The target is a response regulator transcription factor from Alphaproteobacteria, possibly just one domain of it.

Target sequence: MPALDAIAALFGLTAAERRVAGHVAAGLTRKEIAAAGGVSDGTVKSQLATIFDKTGTGDQRELELLMRELSPPLRSS

Starting antibody Fv, with heavy (HC) and light (LC) chains each numbered sequentially: VH: QVQLQESGPGLVAPSQSLSITCTVSGFSLTHVVINWVRQPPGKGLEWLGMIPNPRRTSYNSALKSRLSISKDNSKSQVFLKMNSLHTDDTARYYCARVQSTGLFYWGQGTTLTVSS VL: DIVLTQSPASLSASVGETVTITCRASGNLNGLVAWYQQKQGKSPQLLVYYASNLADGVPSRFSGSGSGTQYSLKINSLQPEDFGSYYCQHLHNAKLTFGGGTKLEIK

The predicted pose of the binder on its target:
Amino acid sequence: MPALDAIAALFGLTAAERRVAGHVAAGLTRKEIAAAGGVSDGTVKSQLATIFDKTGTGDQRELELLMRELSPPLRSS
Amino acid sequence: QVQLQESGPGLVAPSQSLSITCTVSGFSLTHVVINWVRQPPGKGLEWLGMIPNPRRTSYNSALKSRLSISKDNSKSQVFLKMNSLHTDDTARYYCARVQSTGLFYWGQGTTLTVSS
Amino acid sequence: DIVLTQSPASLSASVGETVTITCRASGNLNGLVAWYQQKQGKSPQLLVYYASNLADGVPSRFSGSGSGTQYSLKINSLQPEDFGSYYCQHLHNAKLTFGGGTKLEIK
Repeated sequence: MPALDAIAALFGLTAAERRVAGHVAAGLTRKEIAAAGGVSDGTVKSQLATIFDKTGTGDQRELELLMRELSPPLRSS
Repeated sequence: QVQLQESGPGLVAPSQSLSITCTVSGFSLTHVVINWVRQPPGKGLEWLGMIPNPRRTSYNSALKSRLSISKDNSKSQVFLKMNSLHTDDTARYYCARVQSTGLFYWGQGTTLTVSS
Repeated sequence: DIVLTQSPASLSASVGETVTITCRASGNLNGLVAWYQQKQGKSPQLLVYYASNLADGVPSRFSGSGSGTQYSLKINSLQPEDFGSYYCQHLHNAKLTFGGGTKLEIK
């Protein structure tokens, strides 16, 4: 997802944080993210906290809004 | 209408400090990342820094010790401060909004001359 | 920090010619590249983002390409209004880096 690569570069996300952010963008819950990554719920919770700190967001919903806001604008005629 | 407009002092003496304000309209500063870029006369573009998050500002490494970027979302303003000015800091200063990998929206810029 | 080397530094070409400007990097840019045009006395304007996507309103005679450490901006069939300076830019690890620029003069 090109927008995800740009956002990760903009906020300095690690490869692991980028993968978690990608799952958030796909609408996965914390439990689903943990299952997809083969890690504990606590590990995902810690990764999300770091992503929120780096992006200046307070929760998954705010992170999703941020990612939408930083996407390229639609072409106009 | 997305607009960015820089305003600053125009002329400042060496060793003093610069303060430039970027005022935006047509969008909220929440979840928007503003960058500062300068261009000395006849020279290329130089990125100064950005403020994606008030706790995690990012600066040009060569200038970091002299730079401070902050924002006030309620006033729709982003601020650039630069200390210990030299004549080499004479340039046009721009604010610009990043989306994806690029600076999609630029202000018109404001000229700073550093001269005694 | 990744270093961007832009070439050529200056270029003269005739209307109707095709020109290519190159941006080389000291490390892999992963397509996180943009290109700008700056006409004299004006603010820079985005031409290309994410290596190859044209910004809104940019004529189709402009195109971006590349991967890894080398990226190019191509201008087919130069027009008089294409005179100006061109910059590449990379986004990495919360920092932006500009190339040194290319000044394009129309003969």

The structures and binding effects described here may be plausible, but all are computed and none is measured.

## Variant 1: HC H31F/R56Q

Compared with the starting design, our first baseline, HC H31F/R56Q produces roughly equivalent predicted binding. In CDR-H1, His31 hydrogen-bonds to target Glu62 and rests against Leu66 and Glu69. Phe gives up that bond but spreads onto Thr57 and Leu65. In CDR-H2, Gln56 loses arginine's salt bridge to target Asp53 and only grazes Lys54. A gain and a loss may be cancelling, and neither change is kept.

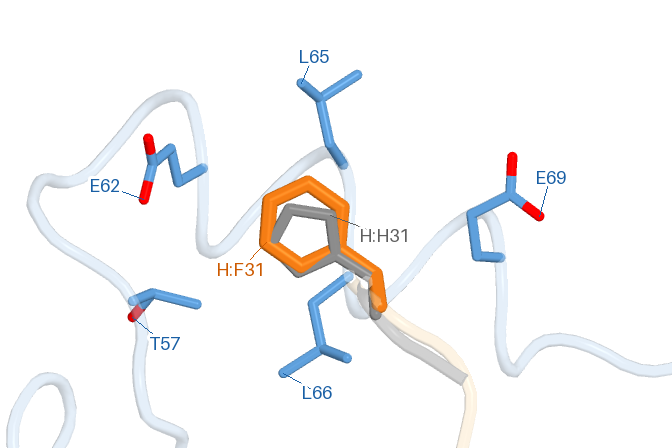
HC H31F beside target Thr57, Glu62, Leu65, Leu66 and Glu69, with the old side chain gray, the new one orange and the target blue. Here and below, any dashes link polar atoms that lie close in one sampled model; only those that persist from model to model count as bonds in the text.

## Variant 2: HC H31F/T101S

As the predictions see it, HC H31F/T101S is a gain for binding. Phe31 covers the same broad patch, where target Leu65 and Leu66 plausibly suit a nonpolar ring. CDR-H3 position 101 only skims target Ala6 as either Thr or Ser, while LC Leu91 picks up contact with that alanine. Phe31 offers the more visible explanation, but neither change is tested alone. Both enter the baseline.

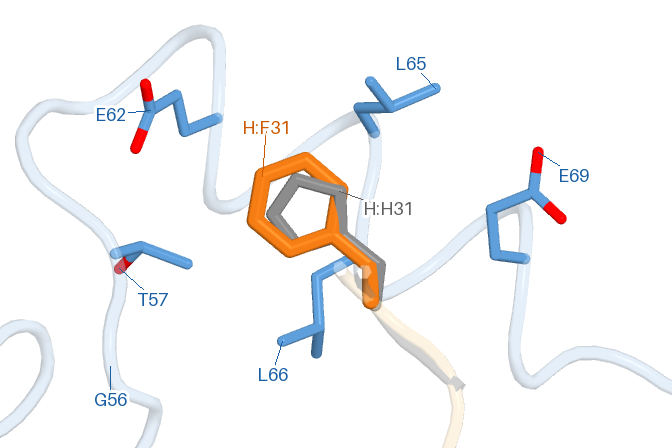
HC H31F with target Thr57, Glu62, Leu65, Leu66 and Glu69.

## Variant 3: LC L32V/A94P

Following LC L32V/A94P, the complex is predicted to be far less stable. In the baseline, Leu32 of CDR-L1 lies against target Asp5 and Ala6, and Ala94 of CDR-L3 makes a backbone hydrogen bond with target Ala9. Valine has less reach, and proline stiffens the backbone and lacks an amide hydrogen. Either could matter, but the variant yields no reliable structure to inspect. The baseline stays.

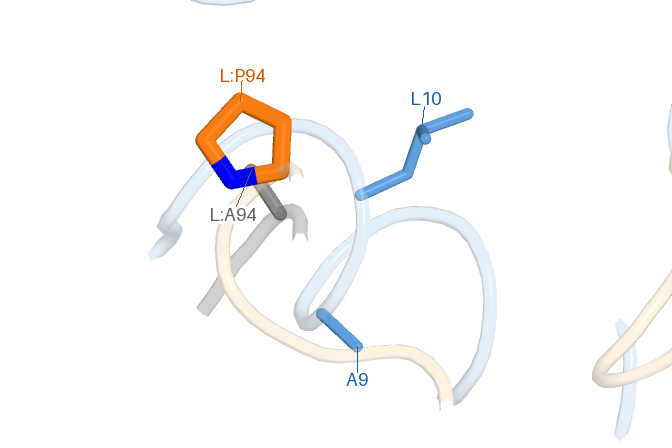
LC A94P near target Ala9 and Leu10.

## Variant 4: HC N53A, LC L32R

In simulations of the complex, HC N53A with LC L32R is predicted to bind much less favorably than the baseline. Asn53 in CDR-H2 hydrogen-bonds to the backbone of target Asp53 and Lys54, which an alanine side chain cannot do. LC Arg32 gains a salt bridge to target Asp5 but trades contact with Ala6 for Ala9. A new charge pair is evidently not enough to rescue this combination, and both changes are dropped.

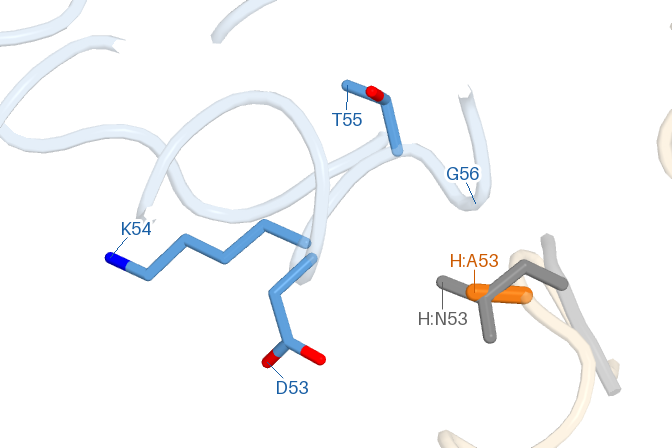
HC N53A beside target Asp53, Lys54, Thr55 and Gly56.

## Variant 5: HC F31G, LC D56F

Relative to the baseline, HC F31G with LC D56F produces looser predicted binding. Glycine leaves most of the phenyl ring's patch uncovered, just brushing target Leu66, Glu69 and Leu70. In CDR-L2, Phe56 settles against target Arg75, which aspartate hardly reaches. I suspect the lost packing at HC position 31 outweighs that addition. Neither change carries forward.

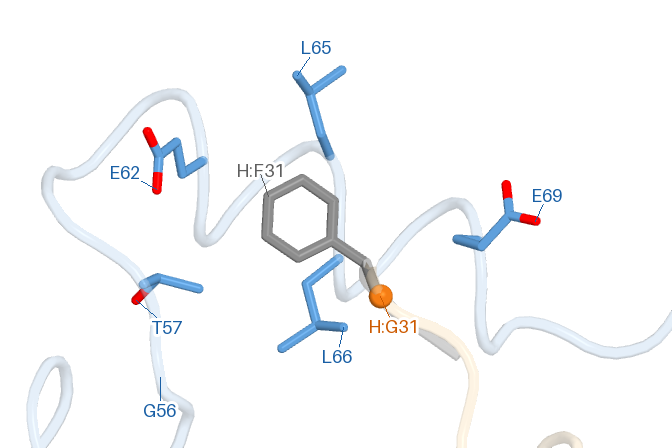
HC F31G facing target Thr57, Glu62, Leu65, Leu66 and Glu69.

## Variant 6: HC P52L/Q99L

My reading of the predictions is that HC P52L/Q99L is a gain for binding. In CDR-H2, Pro52 touches target Phe11, and leucine extends that contact to Leu10. In CDR-H3, Gln99 gives up a hydrogen bond to the backbone of target Ser71, while its replacement lies along Leu70, Ser71 and Pro72.

The neighbors adjust too. HC Val33 meets target Leu70, HC Asn53 moves its hydrogen bonding to the Thr55 backbone, and HC Arg56 bonds to the Phe11 backbone. Better coverage of nonpolar surface is a likely reason for the gain, though the two leucines cannot be credited separately. Both join the baseline.

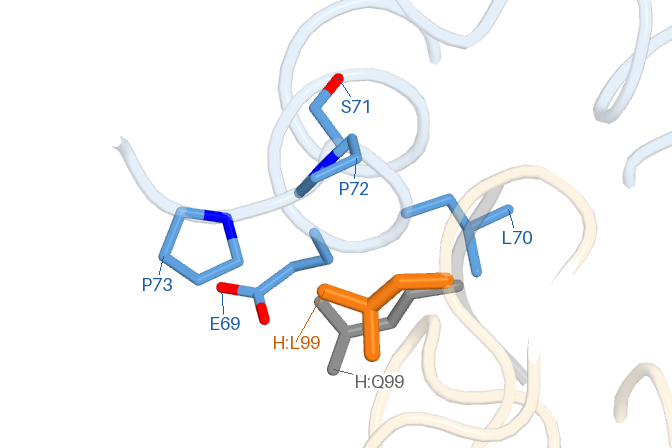
HC Q99L along target Glu69, Leu70, Ser71, Pro72 and Pro73.

## Variant 7: HC S100Q/F104K

After HC S100Q/F104K, the modelled complex is far less stable. Both positions are in CDR-H3. Gln100 keeps serine's backbone hydrogen bond with target Leu70 but shifts its packing from Pro72 to Ser71. Phe104 rests on target Pro72 and Pro73, whereas lysine finds no lasting partner, and LC Tyr49 also loses Pro72. Aromatic faces pair well with proline rings, so uncovering these is probably costly. The baseline holds.

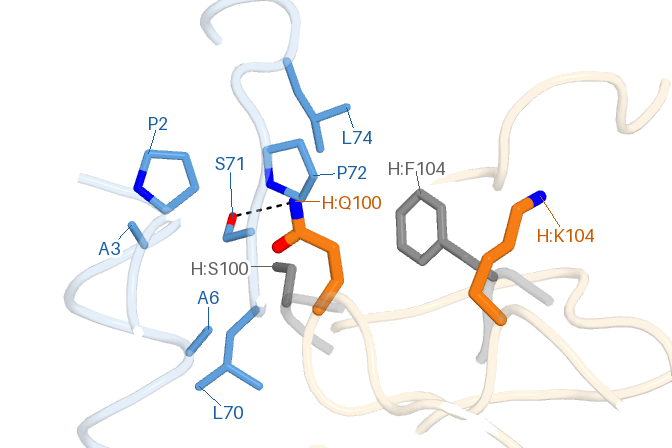
HC S100Q/F104K around target Leu70, Ser71 and Pro72.

## Variant 8: HC R55G, LC L32Y

In complex with the target, HC R55G with LC L32Y is predicted to bind less favorably than the baseline. Arg55 in CDR-H2 only grazes target Asp53, so glycine removes little direct contact, though it may loosen the loop: neighboring Arg56 lets go of target Phe11. LC Tyr32 keeps target Asp5 but swaps Ala6 for Ala9, as arginine does there. Leucine may simply fit that spot better. Neither change is retained.

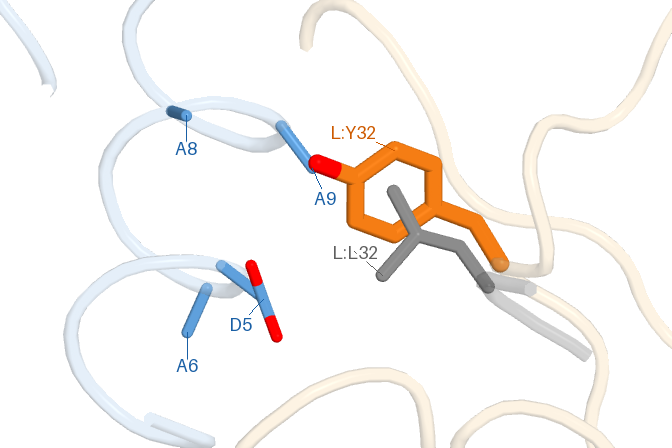
LC L32Y beside target Asp5, Ala6, Ala8 and Ala9.

## Variant 9: HC S100A/F104Y

Set against the baseline, HC S100A/F104Y produces about equivalent predicted binding. Ala100 preserves the backbone bond with target Leu70 and the contact with Pro72, and adds Pro2. Tyr104 stays on target Pro73, though it leaves Pro72. The serine hydroxyl looks dispensable, and keeping a small residue alongside an aromatic one seems sufficient. With no clear gain, the baseline is unchanged.

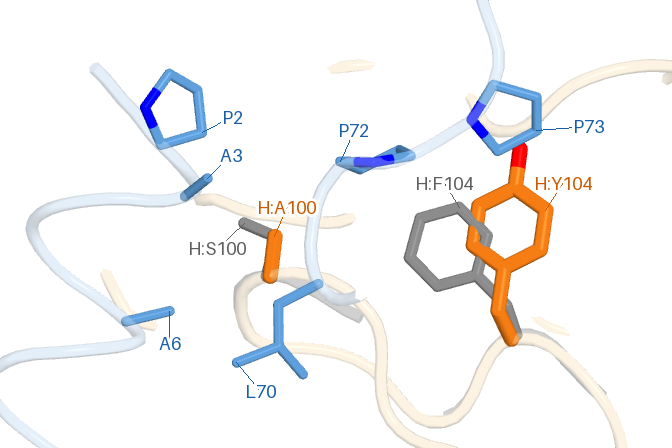
HC S100A/F104Y near target Pro2, Leu70, Pro72 and Pro73.

## Variant 10: HC V98W, LC Y50P

Going by the predictions, HC V98W with LC Y50P is a large loss for binding. Val98 in CDR-H3 scarcely meets target Leu70, while tryptophan reaches Ala6, Ile7, Leu10 and Leu70. However, HC Leu52 loses target Leu10, and HC Asn53 and Arg56 lose their bonds to Thr55 and Phe11. In CDR-L2, proline removes Tyr50's hydrogen bond and packing with target Asp5. Crowding, the missing tyrosine or both could be responsible. The pair is discarded.

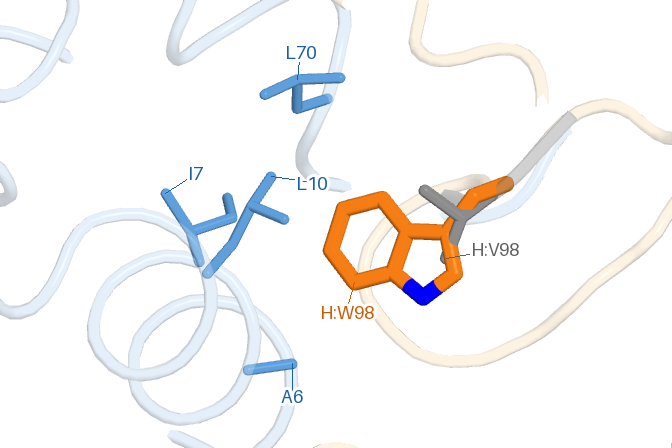
HC V98W among target Ala6, Ile7, Leu10 and Leu70.

## Variant 11: HC R56P, LC D56N

With HC R56P and LC D56N, the complex is predicted to be less stable. HC Arg56 hydrogen-bonds to the backbone of target Phe11 and Lys54; proline cannot, and it also constrains the loop. LC Asn56 retains contact with target Arg75 and the Ser76 backbone, exchanging a bond to the Ser76 side chain for one to the Leu74 backbone. Since that change looks mild, proline is the likelier cause. The baseline stays.

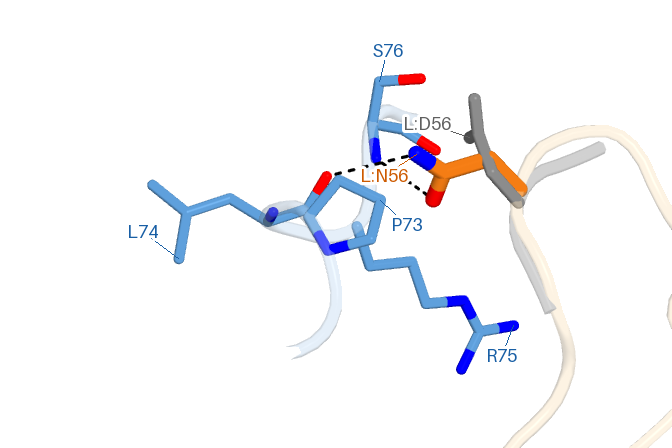
LC D56N beside target Leu74, Arg75 and Ser76.

## Variant 12: HC R55H, LC L91F

From the simulations, HC R55H with LC L91F is expected to bind far less favorably than the baseline. HC His55 loses arginine's faint contact with target Asp53. In CDR-L3, Leu91 fits against target Ala6, Ala9 and Leu10, but phenylalanine holds only Leu10, which nearby LC Ala94 no longer touches. A flat, rigid ring may suit this helix surface less well than a branched chain. Neither change is kept.

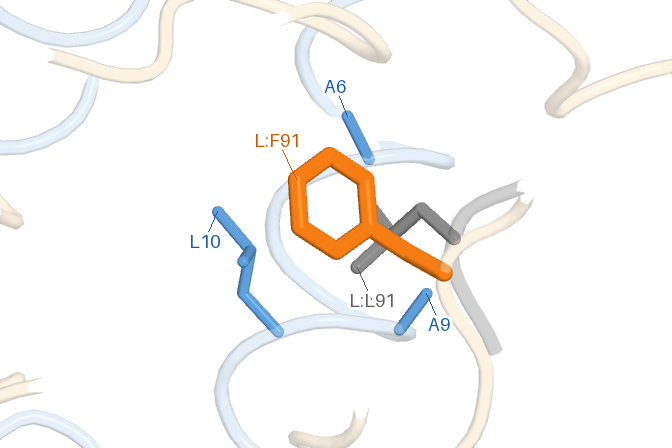
LC L91F facing target Ala6, Ala9 and Leu10.

## Variant 13: HC F31L, LC A55K

Compared with the baseline, HC F31L with LC A55K produces much the same predicted binding. Leu31 still covers target Glu62, Leu65 and Leu66, exchanging Thr57 for Glu69. Together with the glycine result, this suggests that nonpolar bulk matters more here than aromaticity. In CDR-L2, Lys55 loses alanine's backbone hydrogen bond to target Arg75 at no evident net cost. The baseline remains.

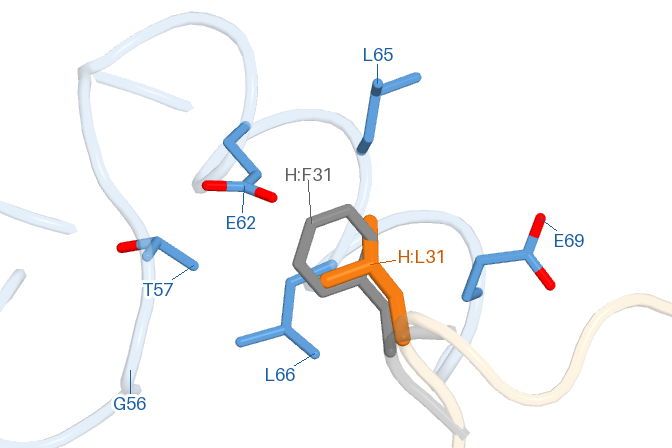
HC F31L with target Thr57, Glu62, Leu65, Leu66 and Glu69.

## Variant 14: HC Y105I, LC Y49D

As I read the models, HC Y105I with LC Y49D is a major loss for binding. Tyr105 in CDR-H3 only brushes target Pro73, while the LC framework residue Tyr49 sits against Pro72. Neither replacement holds a contact, and HC Phe104 also slips off Pro73. A small, charged aspartate is probably a poor substitute for a ring against proline, although both changes may contribute. Both are dropped.

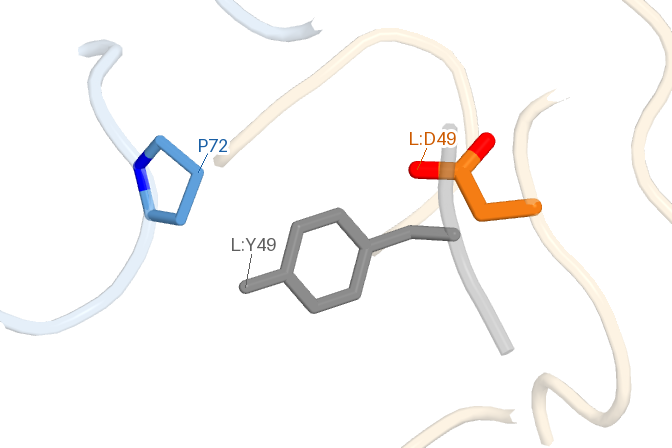
LC Y49D near target Pro72.

## Variant 15: HC F104L/Y105N

Following HC F104L/Y105N, the computed complex is less stable. Leu104 fails to maintain phenylalanine's contact with target Pro72 and Pro73, and Asn105 loses tyrosine's light touch on Pro73. Leucine is nonpolar, so that property alone may not be enough: of the residues tried at 104, only the aromatic ones stay on a proline. The baseline is retained.

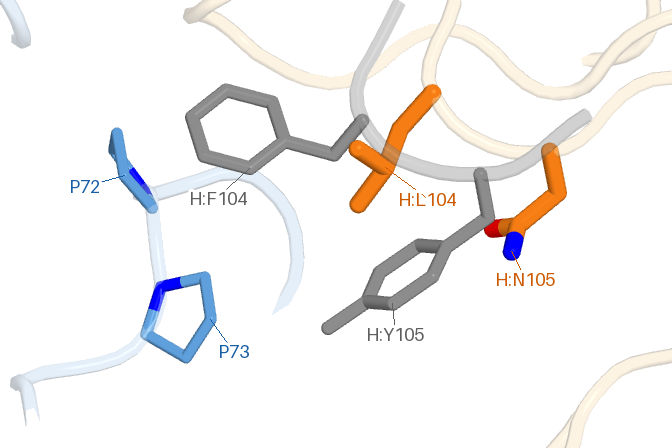
HC F104L/Y105N beside target Pro72 and Pro73.

## Variant 16: HC N53T/S100D

In the simulated complex, HC N53T/S100D is predicted to bind much less favorably than the baseline. Thr53 loses asparagine's bond to the target Thr55 backbone and touches Leu66 instead. Asp100 loses both the backbone bond with target Leu70 and the packing on Pro72, perhaps because a charge is unwelcome in such nonpolar surroundings. The whole antibody shifts, and a new salt bridge from HC Arg55 to target Glu62 does not compensate. Neither change survives.

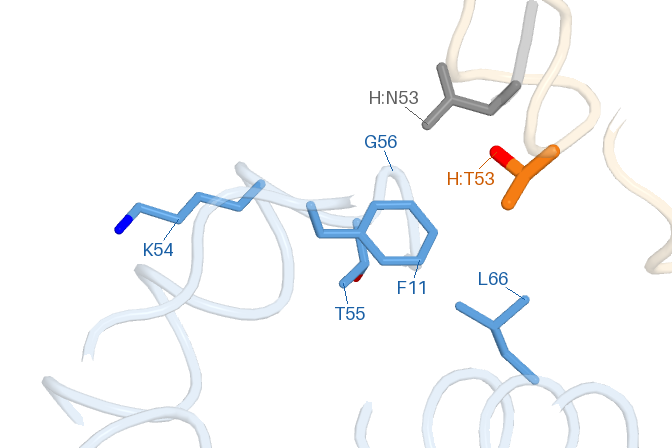
HC N53T near target Lys54, Thr55, Gly56 and Leu66.

## Variant 17: HC R56Q, LC A55V

Relative to the baseline, HC R56Q with LC A55V produces roughly equivalent predicted binding. HC Gln56 leaves target Phe11 but keeps a hydrogen bond to the Lys54 backbone, so a positive charge seems unnecessary there. LC Val55, like lysine before it, gives up the backbone bond to target Arg75 without an obvious penalty. The baseline stands.

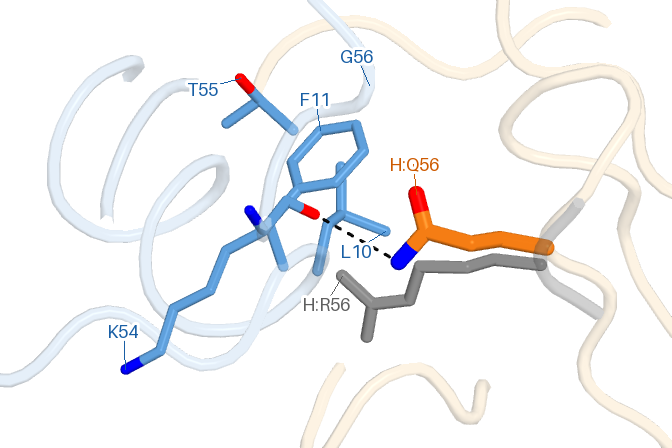
HC R56Q beside target Phe11 and Lys54.

## Variant 18: HC R56E/S100F

By the predictions, HC R56E/S100F is a large loss for binding. No trustworthy structure emerges, so the explanation is conjecture. Glutamate's side chain cannot replace Arg56 as a hydrogen-bond donor to the backbone of target Phe11 and Lys54. Phenylalanine may be too big for the place Ser100 occupies beside target Leu70 and Pro72. Neither change is adopted.

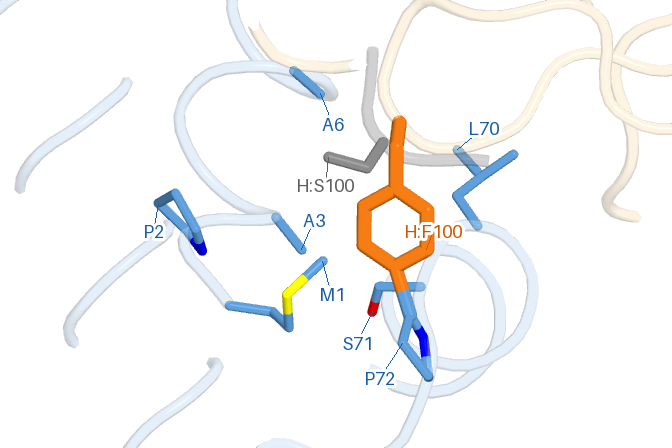
HC S100F near target Leu70, Ser71 and Pro72.

## What this target wants

The best design is variant 6, carrying HC H31F/P52L/Q99L/T101S. It is predicted to bind far better than the starting design, with a confidently modelled interface.

Final sequence: VH: QVQLQESGPGLVAPSQSLSITCTVSGFSLTFVVINWVRQPPGKGLEWLGMILNPRRTSYNSALKSRLSISKDNSKSQVFLKMNSLHTDDTARYYCARVLSSGLFYWGQGTTLTVSS VL: DIVLTQSPASLSASVGETVTITCRASGNLNGLVAWYQQKQGKSPQLLVYYASNLADGVPSRFSGSGSGTQYSLKINSLQPEDFGSYYCQHLHNAKLTFGGGTKLEIK

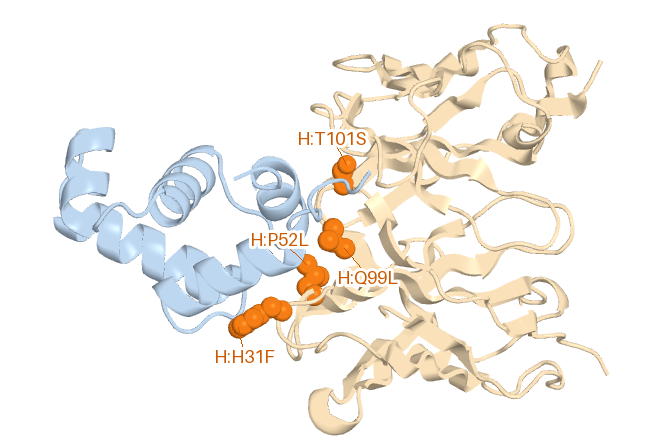
The final complex, with the target pale blue, the binder pale orange and the side chains that differ from the start as orange spheres.

Because the changes come in pairs, preferences at single positions are inferences. The predictions favor nonpolar side chains that fit closely: Phe or Leu at HC 31 over target Leu65 and Leu66, Leu at HC 52 against Leu10 and Phe11, and Leu at HC 99 along Leu70 to Pro72. They also favor keeping LC Leu32 and Leu91 on the target helix spanning Asp5 to Leu10, and aromatic rings at HC 104 and LC 49 against the target's Pro72 and Pro73.

Among the polar contacts, the models favor HC Asn53 and either Arg or Gln at HC 56 for bonding to the target backbone, with LC Tyr50 for target Asp5. HC 100 does best when small and uncharged, as Ser or Ala, with its backbone bonded to target Leu70. LC 55 appears more forgiving.

The predictions argue against larger or charged residues at HC 100, extra bulk at HC 98 or LC 91, and charges in place of the rings that cover the target's prolines. They likewise disfavor proline at HC 56, LC 50 or LC 94, where the existing residues make hydrogen bonds, and giving up established packing or backbone bonds in exchange for a new salt bridge.